Designing a minibinder against a phage tail assembly chaperone

The starting design is a helical minibinder of 91 residues that rests its first and third helices against TAC, a phage tail assembly chaperone protein from Bacillaceae.

The target sequence, which may be one domain of the protein, is MKLFEINGEEHELKITLESVKYLNGLYEGGAFMLIQKALSGDIDTFVSIVHAGLFHTKKGFKKSDVEKAIEQGISQEKIDLDFINQVSYGVVAESFFYKKTVDKMFQKDPKAKKQIEALMK

The starting binder is SRRKKFERSLKEKQILFKMLHEQKDEAIANSTNDKLDAELRAAHDQARDDLNAFKAIVEGGLKGAEEALEALISSLSDLFAAVTAVVRANQ

The predicted pose of the binder on its target:
Amino acid sequence: MKLFEINGEEHELKITLESVKYLNGLYEGGAFMLIQKALSGDIDTFVSIVHAGLFHTKKGFKKSDVEKAIEQGISQEKIDLDFINQVSYGVVAESFFYKKTVDKMFQKDPKAKKQIEALMK
Amino acid sequence: SRRKKFERSLKEKQILFKMLHEQKDEAIANSTNDKLDAELRAAHDQARDDLNAFKAIVEGGLKGAEEALEALISSLSDLFAAVTAVVRANQ
Repeated sequence: MKLFEINGEEHELKITLESVKYLNGLYEGGAFMLIQKALSGDIDTFVSIVHAGLFHTKKGFKKSDVEKAIEQGISQEKIDLDFINQVSYGVVAESFFYKKTVDKMFQKDPKAKKQIEALMK
Repeated sequence: SRRKKFERSLKEKQILFKMLHEQKDEAIANSTNDKLDAELRAAHDQARDDLNAFKAIVEGGLKGAEEALEALISSLSDLFAAVTAVVRANQ
């Protein structure tokens, strides 16, 4: 379970069908490119994953609200590049909607998946 | 500690780069598109150079570690994209 603080409150980040519709449209490569960027730790992808991960709250968070919360978290040293990588990959890899795509990405090297996930814990 | 976080990141990126290196070799072996192959080799070489630069910083005084890691993240993302482009062209 991944949590994100926005407006002084912690929220669970969850991938829903609404999240998938948004995230799959971000990059020409669809889900595969999204997961690659999450795995590498891309910052713009992190913003989008957090934004989509908050849709289930029904609180109407805008992308700009997420960006401000991330900037605040960085300035408070709560968010660094390690946190960005762990949350981006963790939220996506743990989701029902992306689990099979993640497994396919690592199918020729399942050891790498285990090693990376162990390092991110 | 800040040093331990960068050491963990280095290990993660080394594993990722090794996996991508193997994917590059396989993609090129199956390819008939010289232009995409050249772009993939260039992206691979850039990610290798960025990884080596980050490794040197992590093994040293950490000056510029954040910037080096950011560059490596970007070049690894480009390498993923380049591998994907060749694999799709092979299908």

All structures and binding effects here are computed rather than measured, and they may be mistaken.

The binder's first helix runs past the target's Leu39, Ser40, Asp82 and Asn85 and along the stretch from Ala112 to Met120. Its third helix meets the target between Met33 and Gly41, and again at Leu81. Each design below makes one mutation in the reference, meaning the best binder so far.

What happens with Ser77→Trp, on the third helix? Computed binding goes down sharply. The serine forms a hydrogen bond with the target's Lys37, whereas the tryptophan design cannot be placed reliably on the target. There are no new contacts to read, but the large ring probably lacks room.

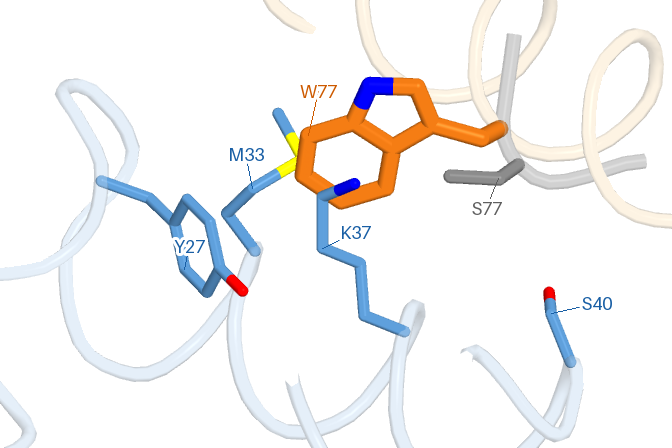
Ser77→Trp, with the old side chain in gray, the new one in orange, and the target's Tyr27, Met33, Lys37 and Ser40 in blue. Here and below, any dashes link polar atoms that lie close in one sampled model; a bond that most other predictions lack is treated as absent in the text.

How does Ser9→Gln, on the first helix, fare? Computed binding goes up by a wide margin, and this design becomes the reference. Serine only grazes the target's Asp82, while glutamine lies against both Asp82 and Asn85 and hydrogen bonds to each. Its longer arm seems to bring an amide, which can both donate and accept hydrogen bonds, within reach of this polar patch. The binder's Glu12 also loses a like-charge encounter with the target's Asp82, which may help.

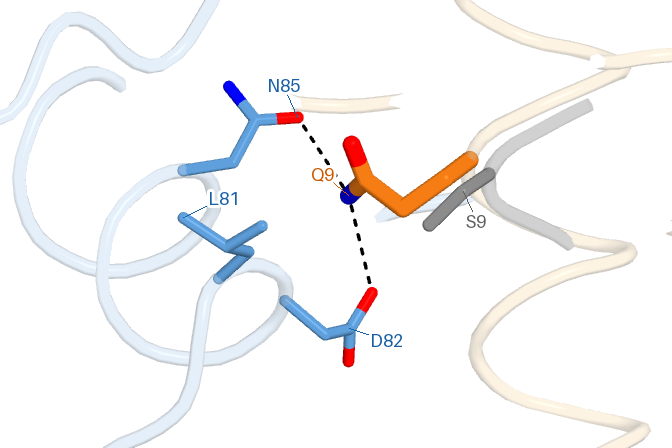
Ser9→Gln beside the target's Leu81, Asp82 and Asn85.

What does Gln9→Asn do at the same spot? It sends computed binding far down. Asparagine holds the hydrogen bond to the target's Asp82 but loses the one to Asn85, along with the close fit against both. The amide is the same and the side chain one carbon shorter, so reach is the likely difference. Gln9 stays.

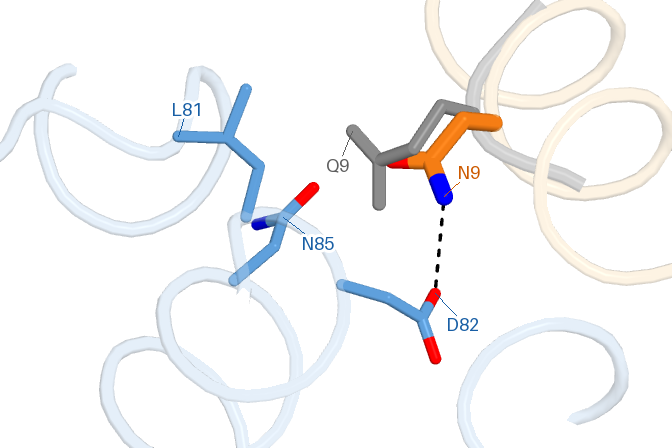
Gln9→Asn with the target's Leu81, Asp82 and Asn85.

What comes of Glu66→Asp, on the third helix? Computed binding is about level, and the reference stands. Either acid only brushes the target's Leu81, so there appears to be little to gain or lose.

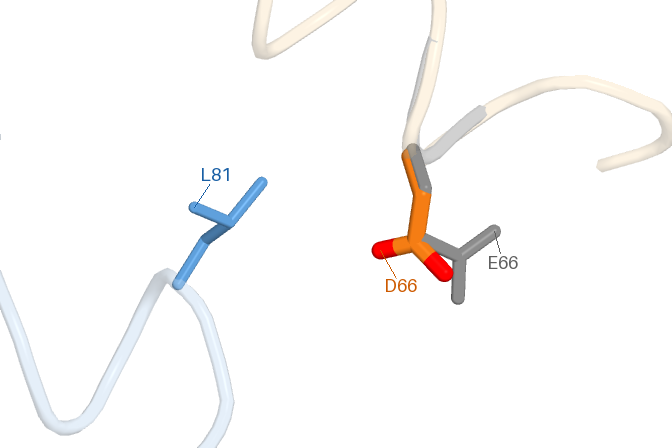
Glu66→Asp near the target's Leu81.

And Lys11→Phe, on the first helix? Here computed binding drops steeply. Both side chains lean on the target's Leu119. Elsewhere, the binder's Lys18 gains a salt bridge to the target's Asp109, and the binder's Glu70 leaves the target's Leu81. These mixed changes do not clearly explain so large a loss.

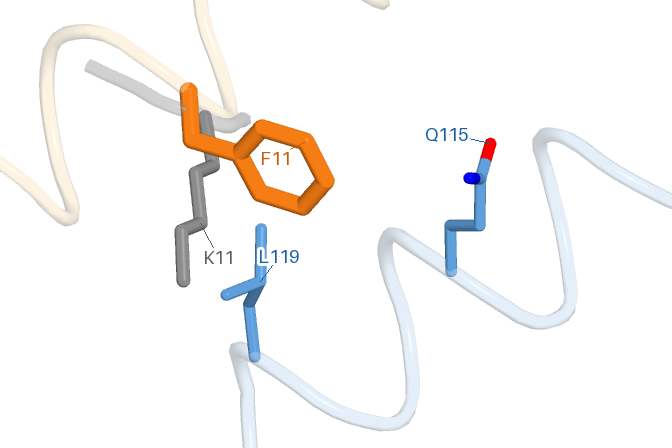
Lys11→Phe alongside the target's Gln115 and Leu119.

Does Glu22→Asp, farther along that helix, make a difference? Computed binding hardly moves, so the mutation is not kept. Glutamate sits near the target's Asp109, another negative charge, while aspartate has no lasting contact with the target. Any repulsion relieved is presumably weak.

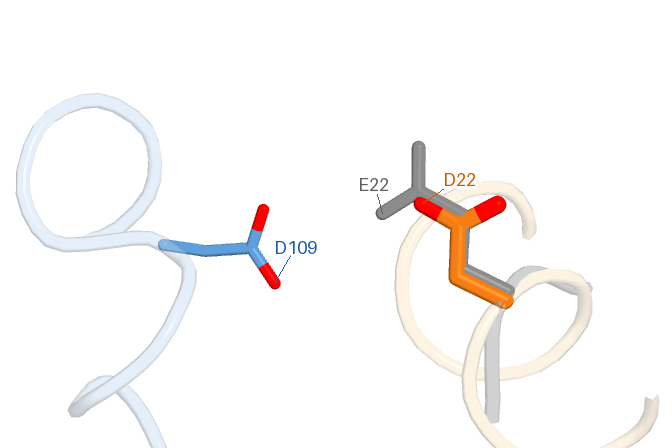
Glu22→Asp and the target's Asp109.

What is the effect of Lys13→His, also on the first helix? Computed binding goes down a long way. Like lysine, histidine rests on the target's Ser40 and hydrogen bonds to its backbone, but it lacks lysine's bond to the target's Asn85. The binder's Gln9 also loses its hold on the target's Asp82. A short, mostly neutral ring seems unable to support this polar network as the long, charged lysine does.

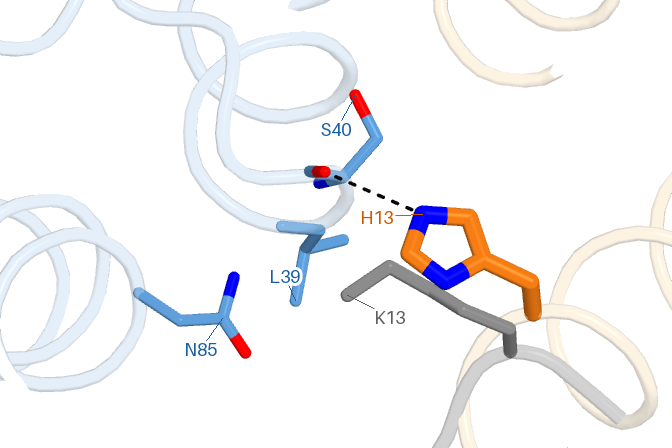
Lys13→His with the target's Leu39, Ser40 and Asn85.

How about Ile15→Tyr, two residues on? Computed binding goes down. Isoleucine nestles among the target's Ala112, Gln115 and Ile116. Tyrosine trades Ala112 for the target's Leu119 and adds a hydrogen bond to Gln115, while the binder's Met19 also loses Ala112. The bulky ring may disturb the fit between the helices by more than the new bond repays.

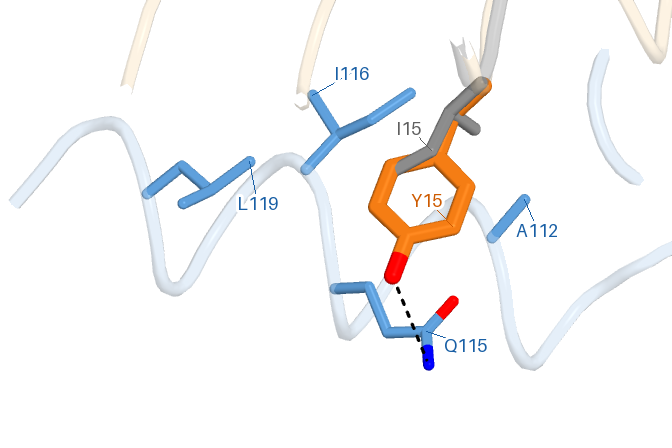
Ile15→Tyr among the target's Ala112, Gln115, Ile116 and Leu119.

Where does Glu70→Asp, on the third helix, lead? It brings a large fall in computed binding. Glutamate lies against the target's Leu81, and the shorter aspartate finds no steady partner. The binder's Gln9 also sits less snugly on the target's Asp82 and Asn85. The carbon stem of a charged residue can serve as a nonpolar surface, and that may be glutamate's role here.

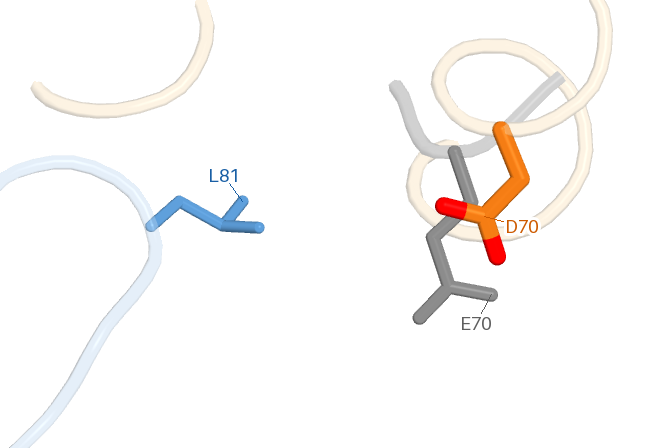
Glu70→Asp beside the target's Leu81.

What follows from Leu16→Trp, in the middle of the first helix? Computed binding declines. Leucine touches the target's Leu39 and Ser40, while tryptophan leaves Ser40 and spreads across Gln36, Leu39, Met105, Phe106 and Ile116. New hydrogen bonds form elsewhere, but the one between the binder's Lys13 and the target's Asn85 breaks. The ring appears to win its broader footprint at the expense of its neighbors.

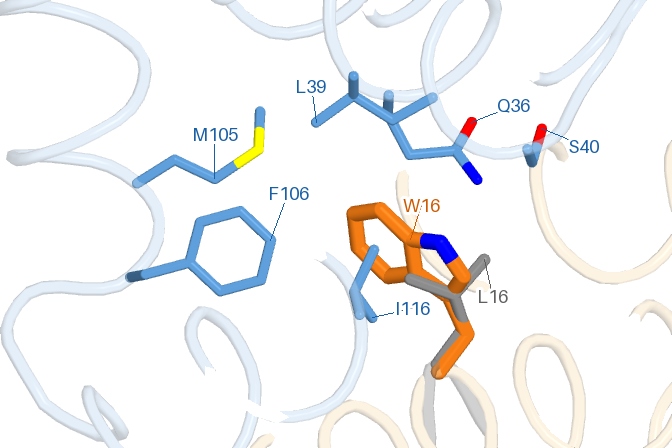
Leu16→Trp amid the target's Gln36, Leu39, Ser40, Met105, Phe106 and Ile116.

What if the mutation is Leu16→Glu? Computed binding goes down heavily. Glutamate still touches the target's Leu39 and Ser40 and adds hydrogen bonds to its Gln36 and Ser40. Taking a charge out of water into a partly nonpolar site probably costs more than those bonds return. Leu16 remains.

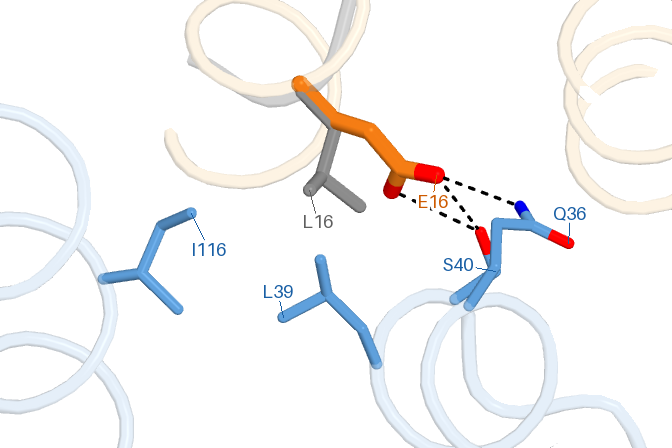
Leu16→Glu with the target's Gln36, Leu39, Ser40 and Ile116.

Does Ala81→Gly, on the binder's third helix, matter? It leaves computed binding much as it was, and alanine is retained. Both residues only skim the target's Met33, so the methyl group seems to contribute little.

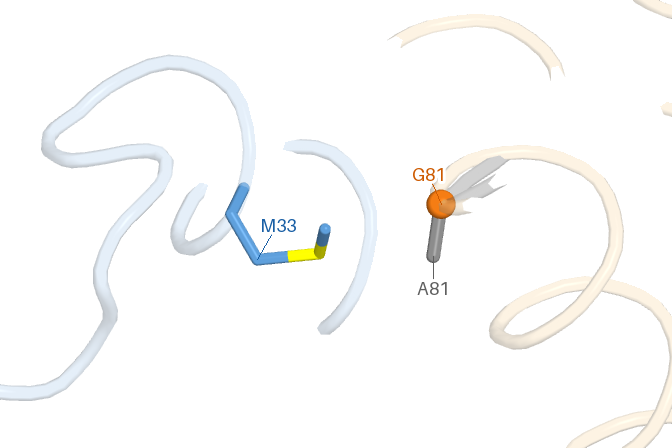
Ala81→Gly near the target's Met33.

How does the neighboring mutation Phe80→Ile turn out? Computed binding goes up, making this design, which also carries Gln9, the reference. Phenylalanine covers the target's Phe32, Met33 and Gln36, whereas isoleucine settles on its Gln36 and Lys37. Along the first helix some contacts are lost, but the binder's Lys18 gains a salt bridge to the target's Asp109, its Met19 meets the target's Met105, and its Gln23 hydrogen bonds to the target's Gln36. The smaller side chain may let the whole binder seat better.

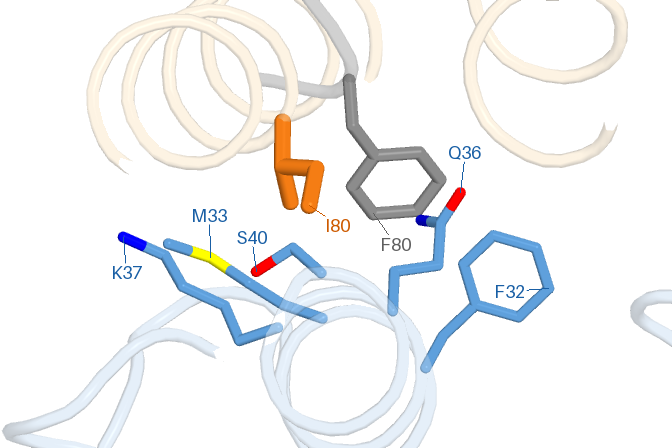
Phe80→Ile with the target's Phe32, Met33, Gln36, Lys37 and Ser40.

What does Arg8→Leu do, back on the first helix? Computed binding holds roughly steady, so the reference keeps arginine. Leucine gives up the salt bridge to the target's Asp82 but preserves the contact with its Leu119. That bridge may be worth little, or its loss may be offset as the binder's Lys13 regains a hydrogen bond to the backbone of the target's Ser40.

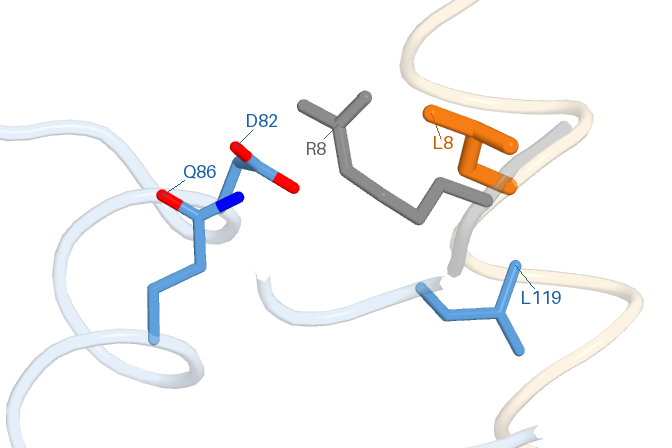
Arg8→Leu beside the target's Asp82, Gln86 and Leu119.

And Lys5→Tyr, one turn earlier? This lowers computed binding. Lysine forms a salt bridge with the target's Asp80. Tyrosine instead lies along the target's Asp80, Leu81 and Asp82 and hydrogen bonds to the Leu81 backbone. Meanwhile, the binder's Lys13 and Glu70 lose the target's Asn85 and Leu81, respectively. A positive charge likely suits this acidic patch better than a ring.

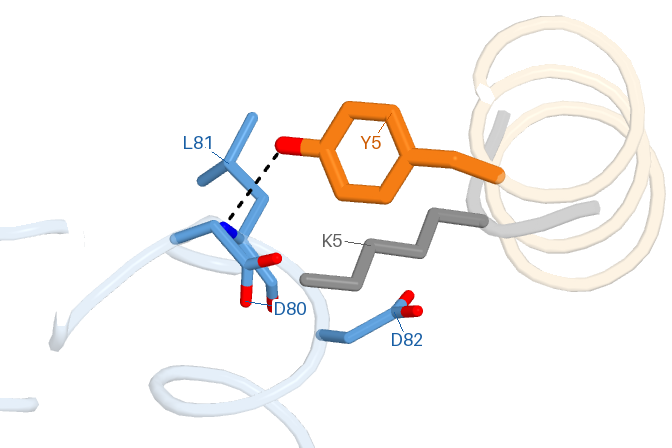
Lys5→Tyr alongside the target's Asp80, Leu81 and Asp82.

What happens with Lys11→Arg? Computed binding is essentially unchanged, and lysine stays. Arginine rests on the target's Leu119 just as lysine does. Since phenylalanine makes that contact too and fares far worse, the position seems to prefer a flexible, positively charged side chain.

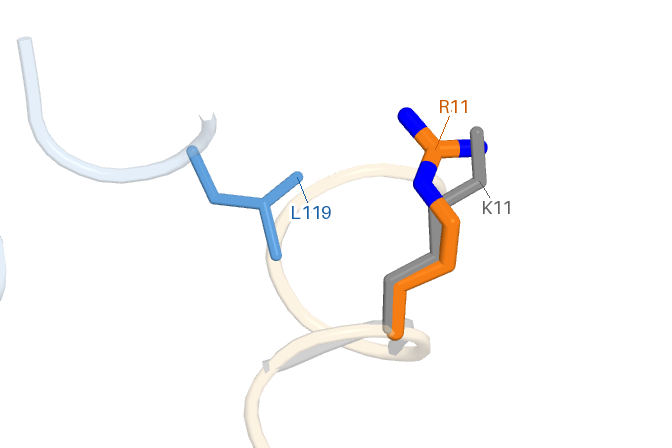
Lys11→Arg and the target's Leu119.

How does Ile15→Thr compare? Computed binding comes out about the same, leaving the reference in place. Threonine keeps the contact with the target's Ile116 and lets go of Gln115. Taken with the tyrosine result, this suggests that a compact, branched shape matters more here than a wholly nonpolar one.

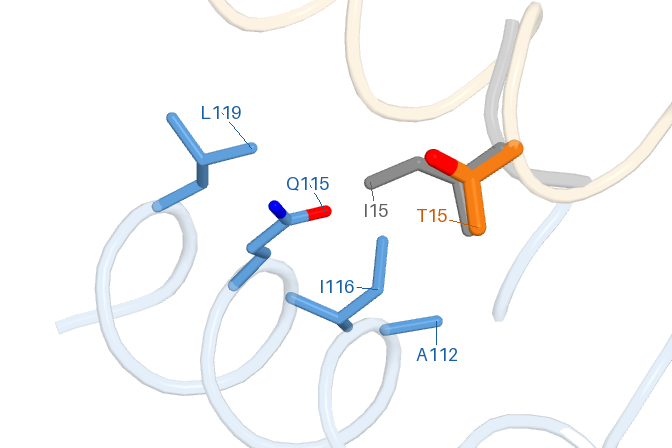
Ile15→Thr among the target's Ala112, Gln115, Ile116 and Leu119.

The best design overall is Ser9→Gln/Phe80→Ile. Its computed binding is far above that of the start, and its interface is predicted with confidence.

Its sequence is SRRKKFERQLKEKQILFKMLHEQKDEAIANSTNDKLDAELRAAHDQARDDLNAFKAIVEGGLKGAEEALEALISSLSDLIAAVTAVVRANQ

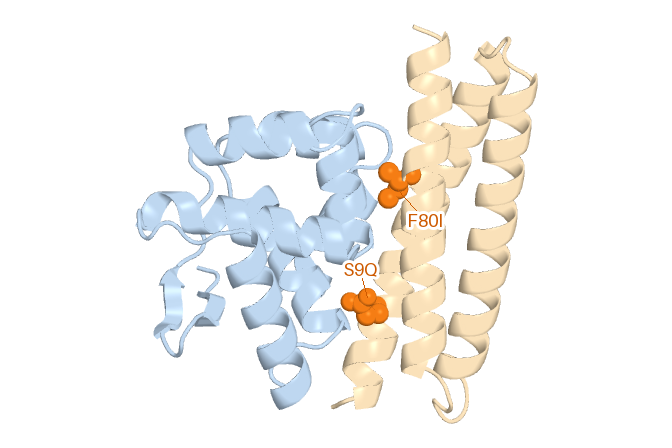
The whole final complex, with the target in pale blue, the binder in pale orange, and the binder's Gln9 and Ile80 as orange spheres.

What, then, does this target want from a binder? The predictions favor long polar side chains facing the target's Asp80, Asp82 and Asn85, supplied by the binder's Lys5, Gln9 and Lys13. Elsewhere on the first helix they favor a flexible positive residue at 11, a compact branched one at 15 and a medium-sized nonpolar one at 16. On the third helix they favor glutamate at 70 to reach the target's Leu81, a small serine at 77 by its Lys37, and isoleucine at 80 against its Gln36 and Lys37. Binder positions 8, 22, 66 and 81 each tolerate the one substitution tried.

The predictions argue against shortening the binder's Gln9 or Glu70, placing an acid at 16, or putting aromatic rings at 5, 11, 13, 15, 16 or 77. In these models, a side chain whose length and shape fit its site does better than one that simply touches more of the target.